The target is a SnoaL-like domain-containing protein.

Target sequence: MFKAKHVKPDAIKLSALAGAIALATAITGPTPAYPSPEAQLQMLVDREEIGQVIVNYGLAFDMQDWVLHRSVFTDEIEMDFSASIGDGLVTMQADDWVSAVQPFFANLEGTQHIAMPLIIEIDGDEAYVRSLLNASHHLPNTCGGAVQTMVGYYDNWLVRTEHGWKIRKMIQHITWNEGNWYVFEKAAGISQ

Starting minibinder: HPIDINKMTAEEFKELLKELMSKGKELKAKSKSENSEKARKLAGAIFIFIFFMYGTYQANERR

In silico complex, binder last:
């Protein structure tokens, strides 16, 4: 009666990881040191905090919590309006951004921002995030349906500060808007 | 007369953008010269509307 041999699964997984690291060394020159357990833990903590900052950006609109909304930004931020303002980057104070969005969103009956961070890349005290966004805006009106939904994604650049990770630059990419555009016109005070 | 962002021609978009930018500048100037909170709020809301309008129009051009 022949016994089947046992293969240790952990040895197989470890050798595959070692092989991936060795290949990177062969291609790019000297291998960076394998991260310490402390560095790995810091990376996981940073990813969690960065993800929460991205979620809080949209959650603040839904709660109409302008203190929370302000808290996600550095004092000075870059917003990319490249399609609308020439080279696109506009430097502004975060307080000015919050002052602009507050009256628009206060005129809406409600919103829901569903944000999903998909890509988080951390390089020391800087980070980049690409996240999906689905944002519905509700405002009953005389010209059609009460909902306008914005569908798109964000690119965000963050920096680590003494008060945590903060957004310093944001690009909003709209894929489409769907529903009743008049919701935005009414919220802006352009039409009744 | 609601705006139909999905059926707007490039010429119509440029004219609307120009009109809204002019109105926003006027309201911003009024907010400063008259210390008007109402004018400040309207200028801010128009800025946000322009931001959404331009992004949506550009997305429509890609399709």
């Amino acid at each position: 009666m022949f016994k089947a041999k046992h293969v240790k699964p952990d040895a197989i997984k470890l050798s595959a990881l070692a092989g991936a690291i060795a290949l990177a060394t062969a291609i790019t020159g000297p291998t960076p040191a394998y991260p310490s357990p402390e560095a790995q833990l810091q990376m996981l903590v940073d990813r969690e905090e960065i993800g929460q900052v991205i979620v809080n950006y949209g959650l603040a609109f839904d709660m109409q919590d302008w203190v929370l909304h302000r808290s996600v930004f550095t004092d000075e931020i870059e917003m990319d309006f490249s399609a609308s303002i020439g080279d696109g980057l506009v430097t502004m104070q975060a307080d000015d951004w919050v002052s602009a969005v507050q009256p628009f969103f206060a005129n809406l009956e409600g919103t829901q921002h569903i944000a999903m961070p998909l890509i988080i890349e951390i390089d020391g005290d800087e980070a980049y995030v690409r996240s999906l966004l689905n944002a519905s805006h509700h405002l009953p009106n005389t010209c059609g349906g009460a909902v306008q939904t914005m569908v798109g994604y964000y690119d965000n650049w963050l920096v680590r500060t003494e008060h945590g990770w903060k957004i310093r630059k944001m690009i909003q990419h709209i894929t489409w808007n769907e529903g009743n555009w008049y919701v935005f016109e009414k919220a802006a005070g352009i039409s009744q | 007369h609601p705006i139909d962002i999905n059926k707007m021609t490039a010429e119509e978009f440029k004219e609307l953008l120009k009109e809204l930018m002019s109105k926003g500048k006027e309201l911003k100037a009024k907010s400063k010269s008259e210390n008007s909170e109402k004018a400040r709020k309207l200028a801010g809301a128009i800025f946000i509307f322009i931001f959404f309008m331009y992004g949506t129009y550009q997305a429509n051009e890609r399709r």

All structures and outcomes here were predicted by computation, and none was measured in an experiment.

The first trial changed the binder by Ile48→Pro, Phe52→Tyr and Gln58→Tyr, and next to the starting design it was predicted to bind far worse. Ile48 and Phe52, in the second helix, had covered a hydrophobic target patch including Val101, Phe104 and Phe184, whereas the variant could not be placed reliably. Proline disrupting the helix is the obvious suspect, though it was not tested alone.

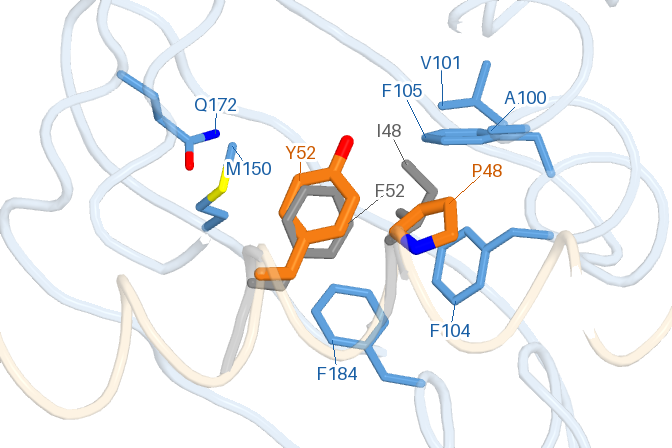
Phe52→Tyr and Ile48→Pro, with old side chains in gray, new ones in orange, and target residues such as Val101, Phe104 and Phe184 in blue. Each close-up shows one of several predicted models, with close polar atoms joined by dashes; only those that persist from model to model count as bonds in the text.

Next came Ile46→Met and Arg63→Leu, and the outcome was a decline in predicted binding. Met46 leaned more fully on the target's Ile190, but Leu63 lost arginine's faint contact with the target's Thr175 and Trp176. The starting design remained the current lead.

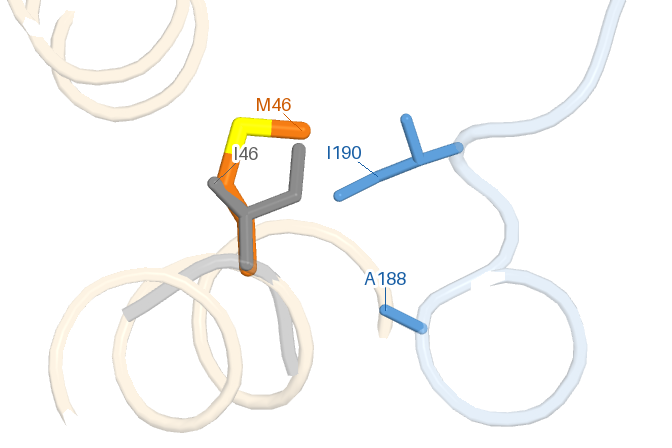
Ile46→Met beside the target's Ala188 and Ile190.

The Ile5→Met, Lys41→Met variant was expected to bind about as well as the current lead. Loop position 5 still rested on the target's Trp181, and helical position 41 on its Pro103. Methionine presumably offered much the same nonpolar surface as isoleucine or the stem of lysine.

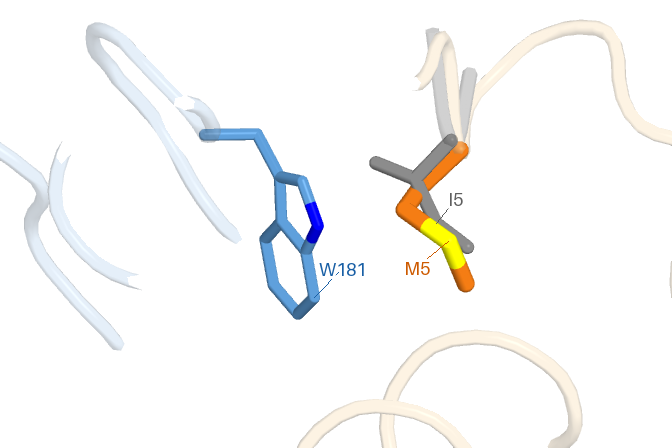
Ile5→Met beside the target's Trp181.

With Phe47→Met, Ile48→Tyr and Tyr54→His, a great deal of predicted affinity was lost. The original helix residues had touched the target's Phe81, covered its Val101 and Phe104, and hydrogen-bonded to its Ala83 backbone, respectively. No dependable complex emerged, so the cost of burying a tyrosine hydroxyl at 48 is only one possible explanation.

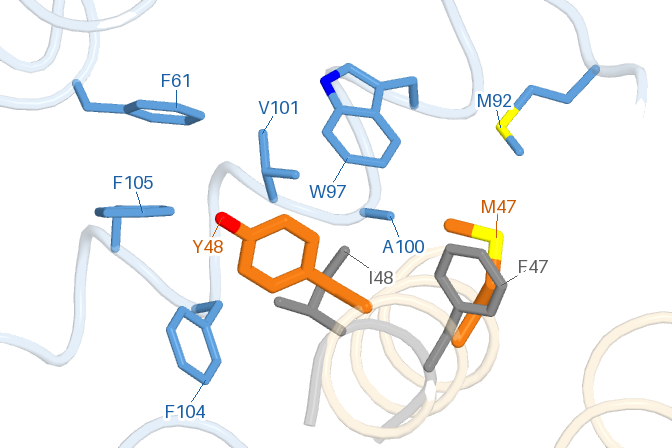
Ile48→Tyr and Phe47→Met near the target's Trp97, Val101 and Phe104.

Next to the current lead, the Ile5→Val, Phe51→Ser variant was predicted to bind far better. Val5 stayed on the target's Trp181, while Ser51 kept contact with its Phe81 but let go of its Gln172. The binder's Ile48 and Phe52 now also reached Phe81, and its Asn6 hydrogen-bonded to the target's Asn177 backbone, although a few contacts disappeared, including Ile48's with the target's Trp97. Removing the ring may have let the helix settle more snugly. Both changes were carried forward.

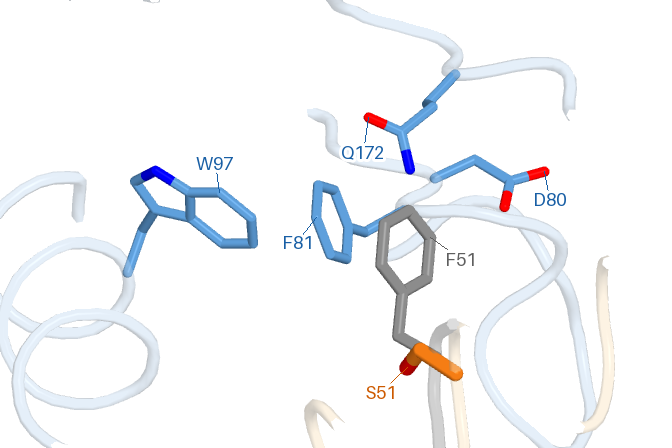
Phe51→Ser with the target's Phe81, Trp97 and Gln172.

The binder then received Ile3→Thr, Leu20→Met and Met53→Val, and modelled binding declined steeply. Ile3 had held the target's Glu185 through packing and a backbone hydrogen bond, Leu20 in the first helix had met its Ile190, and Met53 had grazed its Trp181. With no trustworthy placement for the variant, the contacts could not single out a cause.

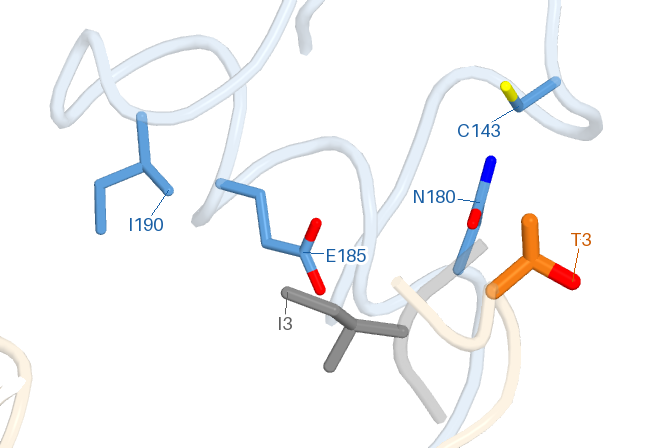
Ile3→Thr near the target's Glu185 and Ile190.

The Ser36→Asp, Gly44→Ala variant was expected to bind much less avidly than the current lead. Loop residue Ser36 had no stable partner, and Gly44 only brushed the target's Ala100. The variant's binding mode was uncertain, and such sparse contacts do not explain the drop.

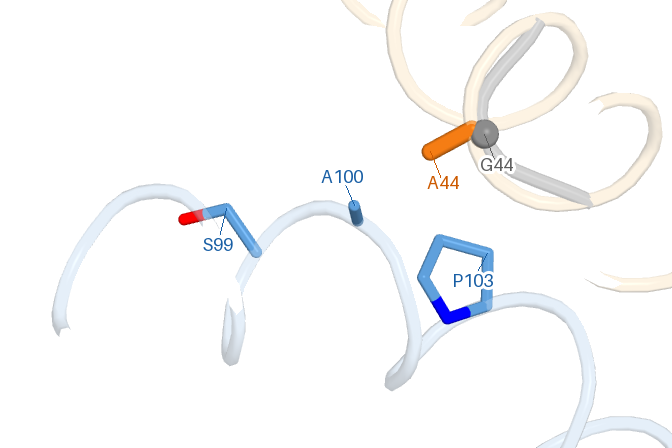
Gly44→Ala, overlaid on the earlier design's pose, by the target's Ser99, Ala100 and Pro103.

As a result of Phe52→Gln and Tyr54→Lys, predicted affinity was essentially neither gained nor lost. Gln52 gave up the target's Phe81, Phe104, Phe105 and Met150 but hydrogen-bonded to its Gln172 and Asn177. Lys54 traded packing against the target's Ala83 and Ile85 for a hydrogen bond to its Ser84 backbone. The polar bonds apparently offset the lost packing, and the current lead stood.

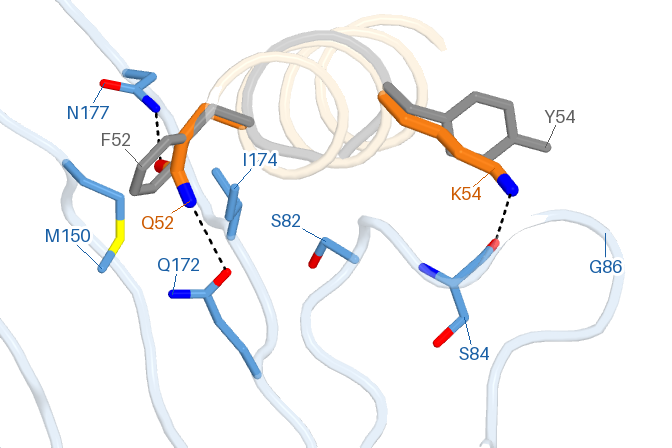
Phe52→Gln and Tyr54→Lys with the target's Ser84, Gln172 and Asn177.

Compared with the current lead, the Val5→Leu, Ser51→Phe, Thr56→Ser variant was computed to bind far worse. Leu5 still met the target's Trp181, and Ser56 kept the hydrogen bond to its Asn177. The restored Phe51 reached the target's Trp97 and Gln172, yet the binder's Asn6 and Arg40 lost their hydrogen bonds and its Ile48 left the target's Phe81. This partial reversal of the earlier gain suggests that a ring at 51 makes its own contacts at the expense of others.

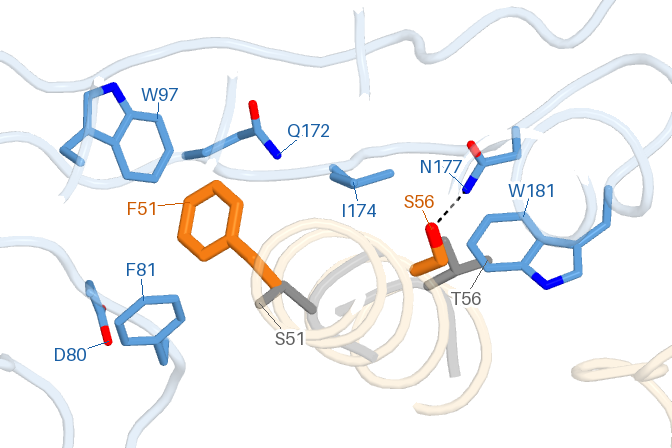
Ser51→Phe and Thr56→Ser with the target's Phe81, Trp97, Asn177 and Trp181.

Another trial made Ile3→Phe, Asp4→Pro and Ser51→Thr, and the result was a sharp fall in predicted binding. The old residues had touched the target's Glu185, Trp181 (lightly) and Phe81, respectively, and the variant found no convincing position. Proline may have reshaped the loop, or threonine's extra methyl may have crowded position 51.

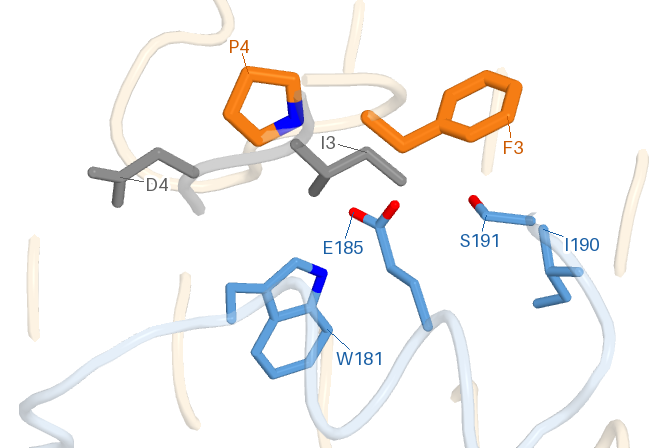
Ile3→Phe and Asp4→Pro near the target's Trp181 and Glu185.

The Ala59→Ser, Arg63→His variant was expected to bind less avidly than the current lead. Ser59 replaced a nonpolar contact with the target's Ile174 by hydrogen bonds to the backbone there and at Thr175, while the shorter His63 lost arginine's bond to that same Thr175. New hydrogen bonds must repay the cost of displacing water, and these perhaps did not.

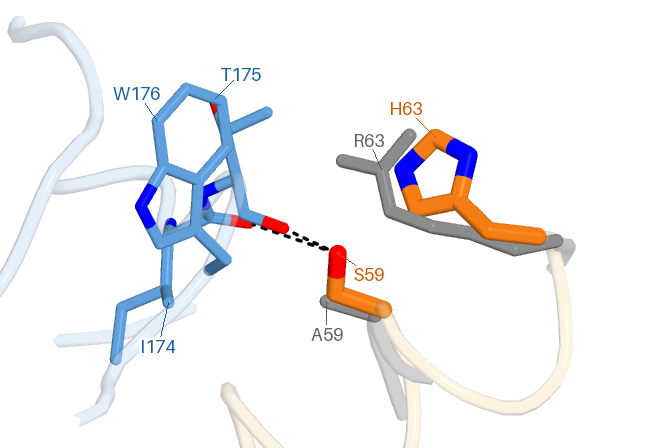
Ala59→Ser and Arg63→His along the target's Ile174, Thr175 and Trp176.

Through Gly44→Ala, Ile48→Phe and Phe52→Gln, predicted affinity was gained. Ala44 nestled against the target's Ala100 and Pro103. Phe48 kept isoleucine's target partners and added Phe105, while Gln52 hydrogen-bonded to the target's Gln172 and stayed against its Phe184. The binder's Ser51 lost its contact with the target's Phe81. Plausibly, the new ring at 48 covered the aromatic patch that Phe52 vacated, freeing position 52 for a polar role. Ala44 and Gln52 had each appeared earlier without a gain, so context seems to matter. All three changes entered the current lead.

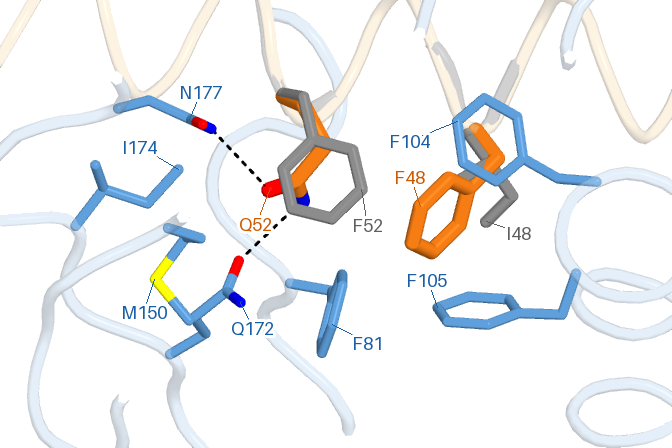
Phe52→Gln and Ile48→Phe with the target's Phe81, Phe104, Phe105 and Gln172.

Against this current lead, the Pro2→His, Ile46→Leu, Phe48→Asp variant was predicted to bind far worse. Pro2 had been marginal and Ile46 had rested on the target's Ile190, but Phe48 had sat among the target's aromatic rings. No reliable complex was found, most plausibly because a carboxylate is costly to bury in such oily surroundings.

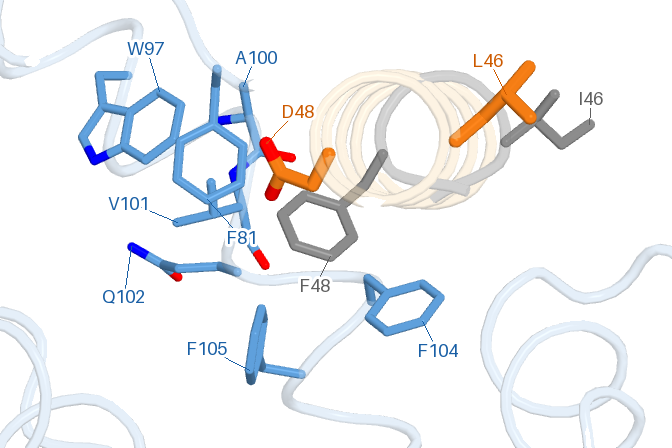
Phe48→Asp and Ile46→Leu, overlaid on the earlier design's pose, with the target's Phe81, Val101, Phe104 and Phe105.

The changes Arg40→Lys, Ala45→Met and Gln52→Asn followed, and the outcome was a large decline in modelled binding. Arg40 had hydrogen-bonded to the target's Ser99 backbone, Gln52 to its Gln172, and Ala45 had fitted among its Pro103, Phe104 and Ala188. The variant's placement was unresolved, but the shorter polar residues may have missed their partners, and methionine may have overfilled alanine's space.

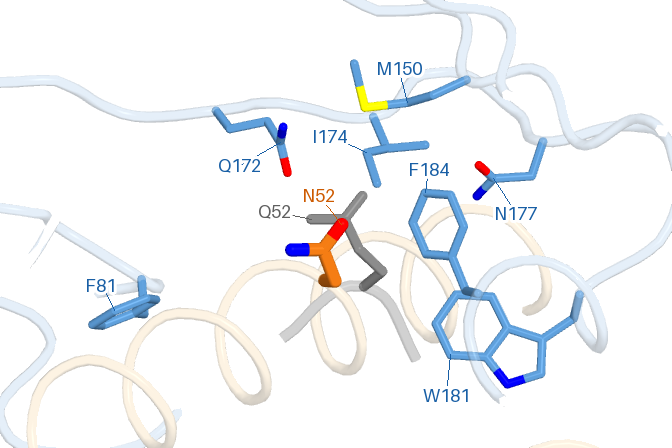
Gln52→Asn near the target's Gln172, Asn177 and Phe184.

The Lys23→Glu, Ala45→Leu, Phe48→Met variant was expected to bind far less avidly than the current lead. Lys23 had only skimmed the target's Gly189, whereas Ala45 and Phe48 both lay against its Phe104. Added bulk at 45 and the missing ring at 48 are therefore likelier causes, although there was no credible arrangement to inspect.

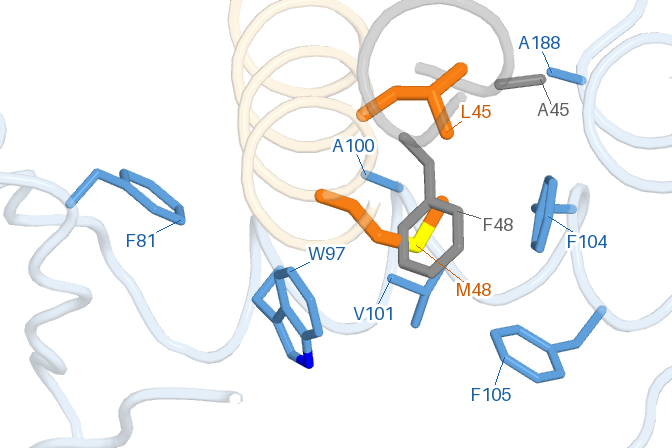
Phe48→Met and Ala45→Leu with the target's Phe81, Phe104 and Ala188.

Following Leu20→Tyr, Leu42→Phe and Ala45→Trp, much of the predicted affinity was lost. Leu20 had touched the target's Ile190, with Ala45 and, faintly, Leu42 at its Ala188. The variant had no well-defined fit. Three larger side chains probably crowded this edge, again consistent with little room at 45.

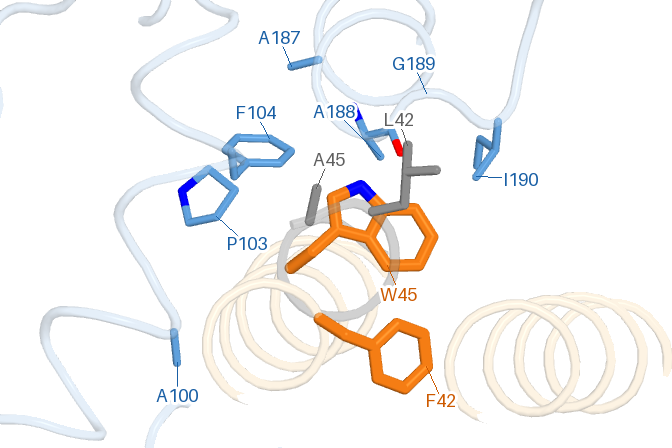
Ala45→Trp and Leu42→Phe, overlaid on the earlier design's pose, near the target's Pro103, Phe104 and Ala188.

Beside the current lead, the Arg40→Thr, Phe48→Tyr, Gln52→His variant was computed to bind far worse. It replaced the residues bonded to the target's Ser99 and Gln172 and added a hydroxyl to the ring facing its hydrophobic patch. Any of these could have hurt, and the modelled complex was too uncertain to say which.

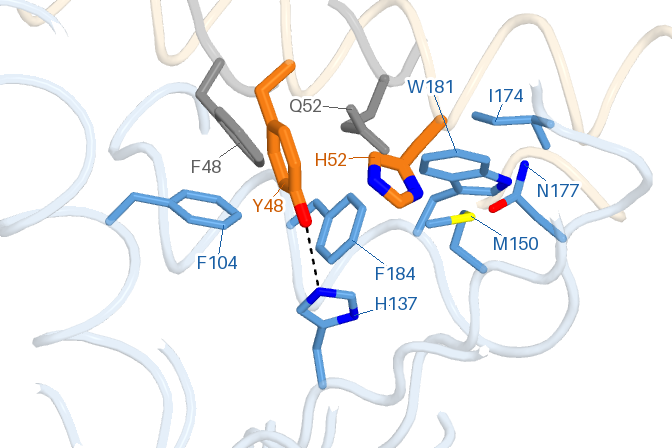
Gln52→His and Phe48→Tyr near the target's Phe104, Met150, Asn177 and Phe184.

The best design overall came from the twelfth trial and carried Ile5→Val, Gly44→Ala, Ile48→Phe, Phe51→Ser and Phe52→Gln. It was predicted to bind far better than the start, with a confidently modelled interface.

Final sequence: HPIDVNKMTAEEFKELLKELMSKGKELKAKSKSENSEKARKLAAAIFFFISQMYGTYQANERR

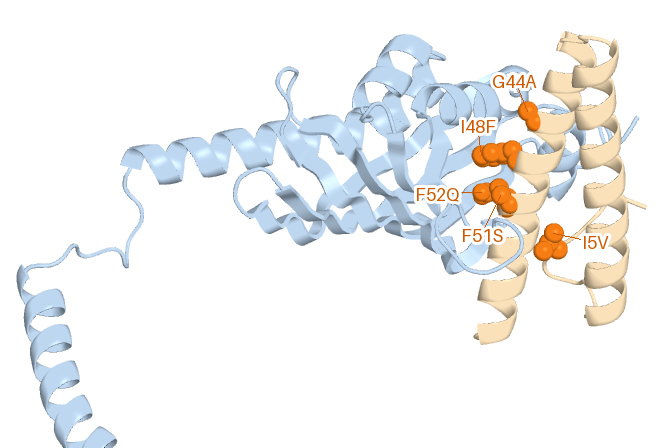
The whole final complex, with the target in pale blue, the binder in pale orange and side chains that differ from the start as orange spheres.

For this target, the predictions favor a helix with phenylalanine at 48 against the target's Phe81, Val101, Phe104 and Phe105. The binder's Phe49, never varied, covered the target's Trp181, Phe184 and Ile190. Around those rings they favor small residues: alanine at 44 and 45, and serine at 51. Position 52 accepted either phenylalanine or a glutamine reaching the target's Gln172, with glutamine partnering Phe48 in the best design. At the rim, the binder's Val5, Leu20 and Ile46 supplied nonpolar contacts, and its Asn6, Arg40, Thr56 and Arg63 supplied hydrogen bonds.

The predictions disfavor bulk at 45, a ring at 51, and proline, aspartate, methionine or tyrosine at 48. Tyrosine, asparagine and histidine at 52 likewise appeared only in much poorer variants. Since every trial combined changes, each of these single-position preferences remains an inference.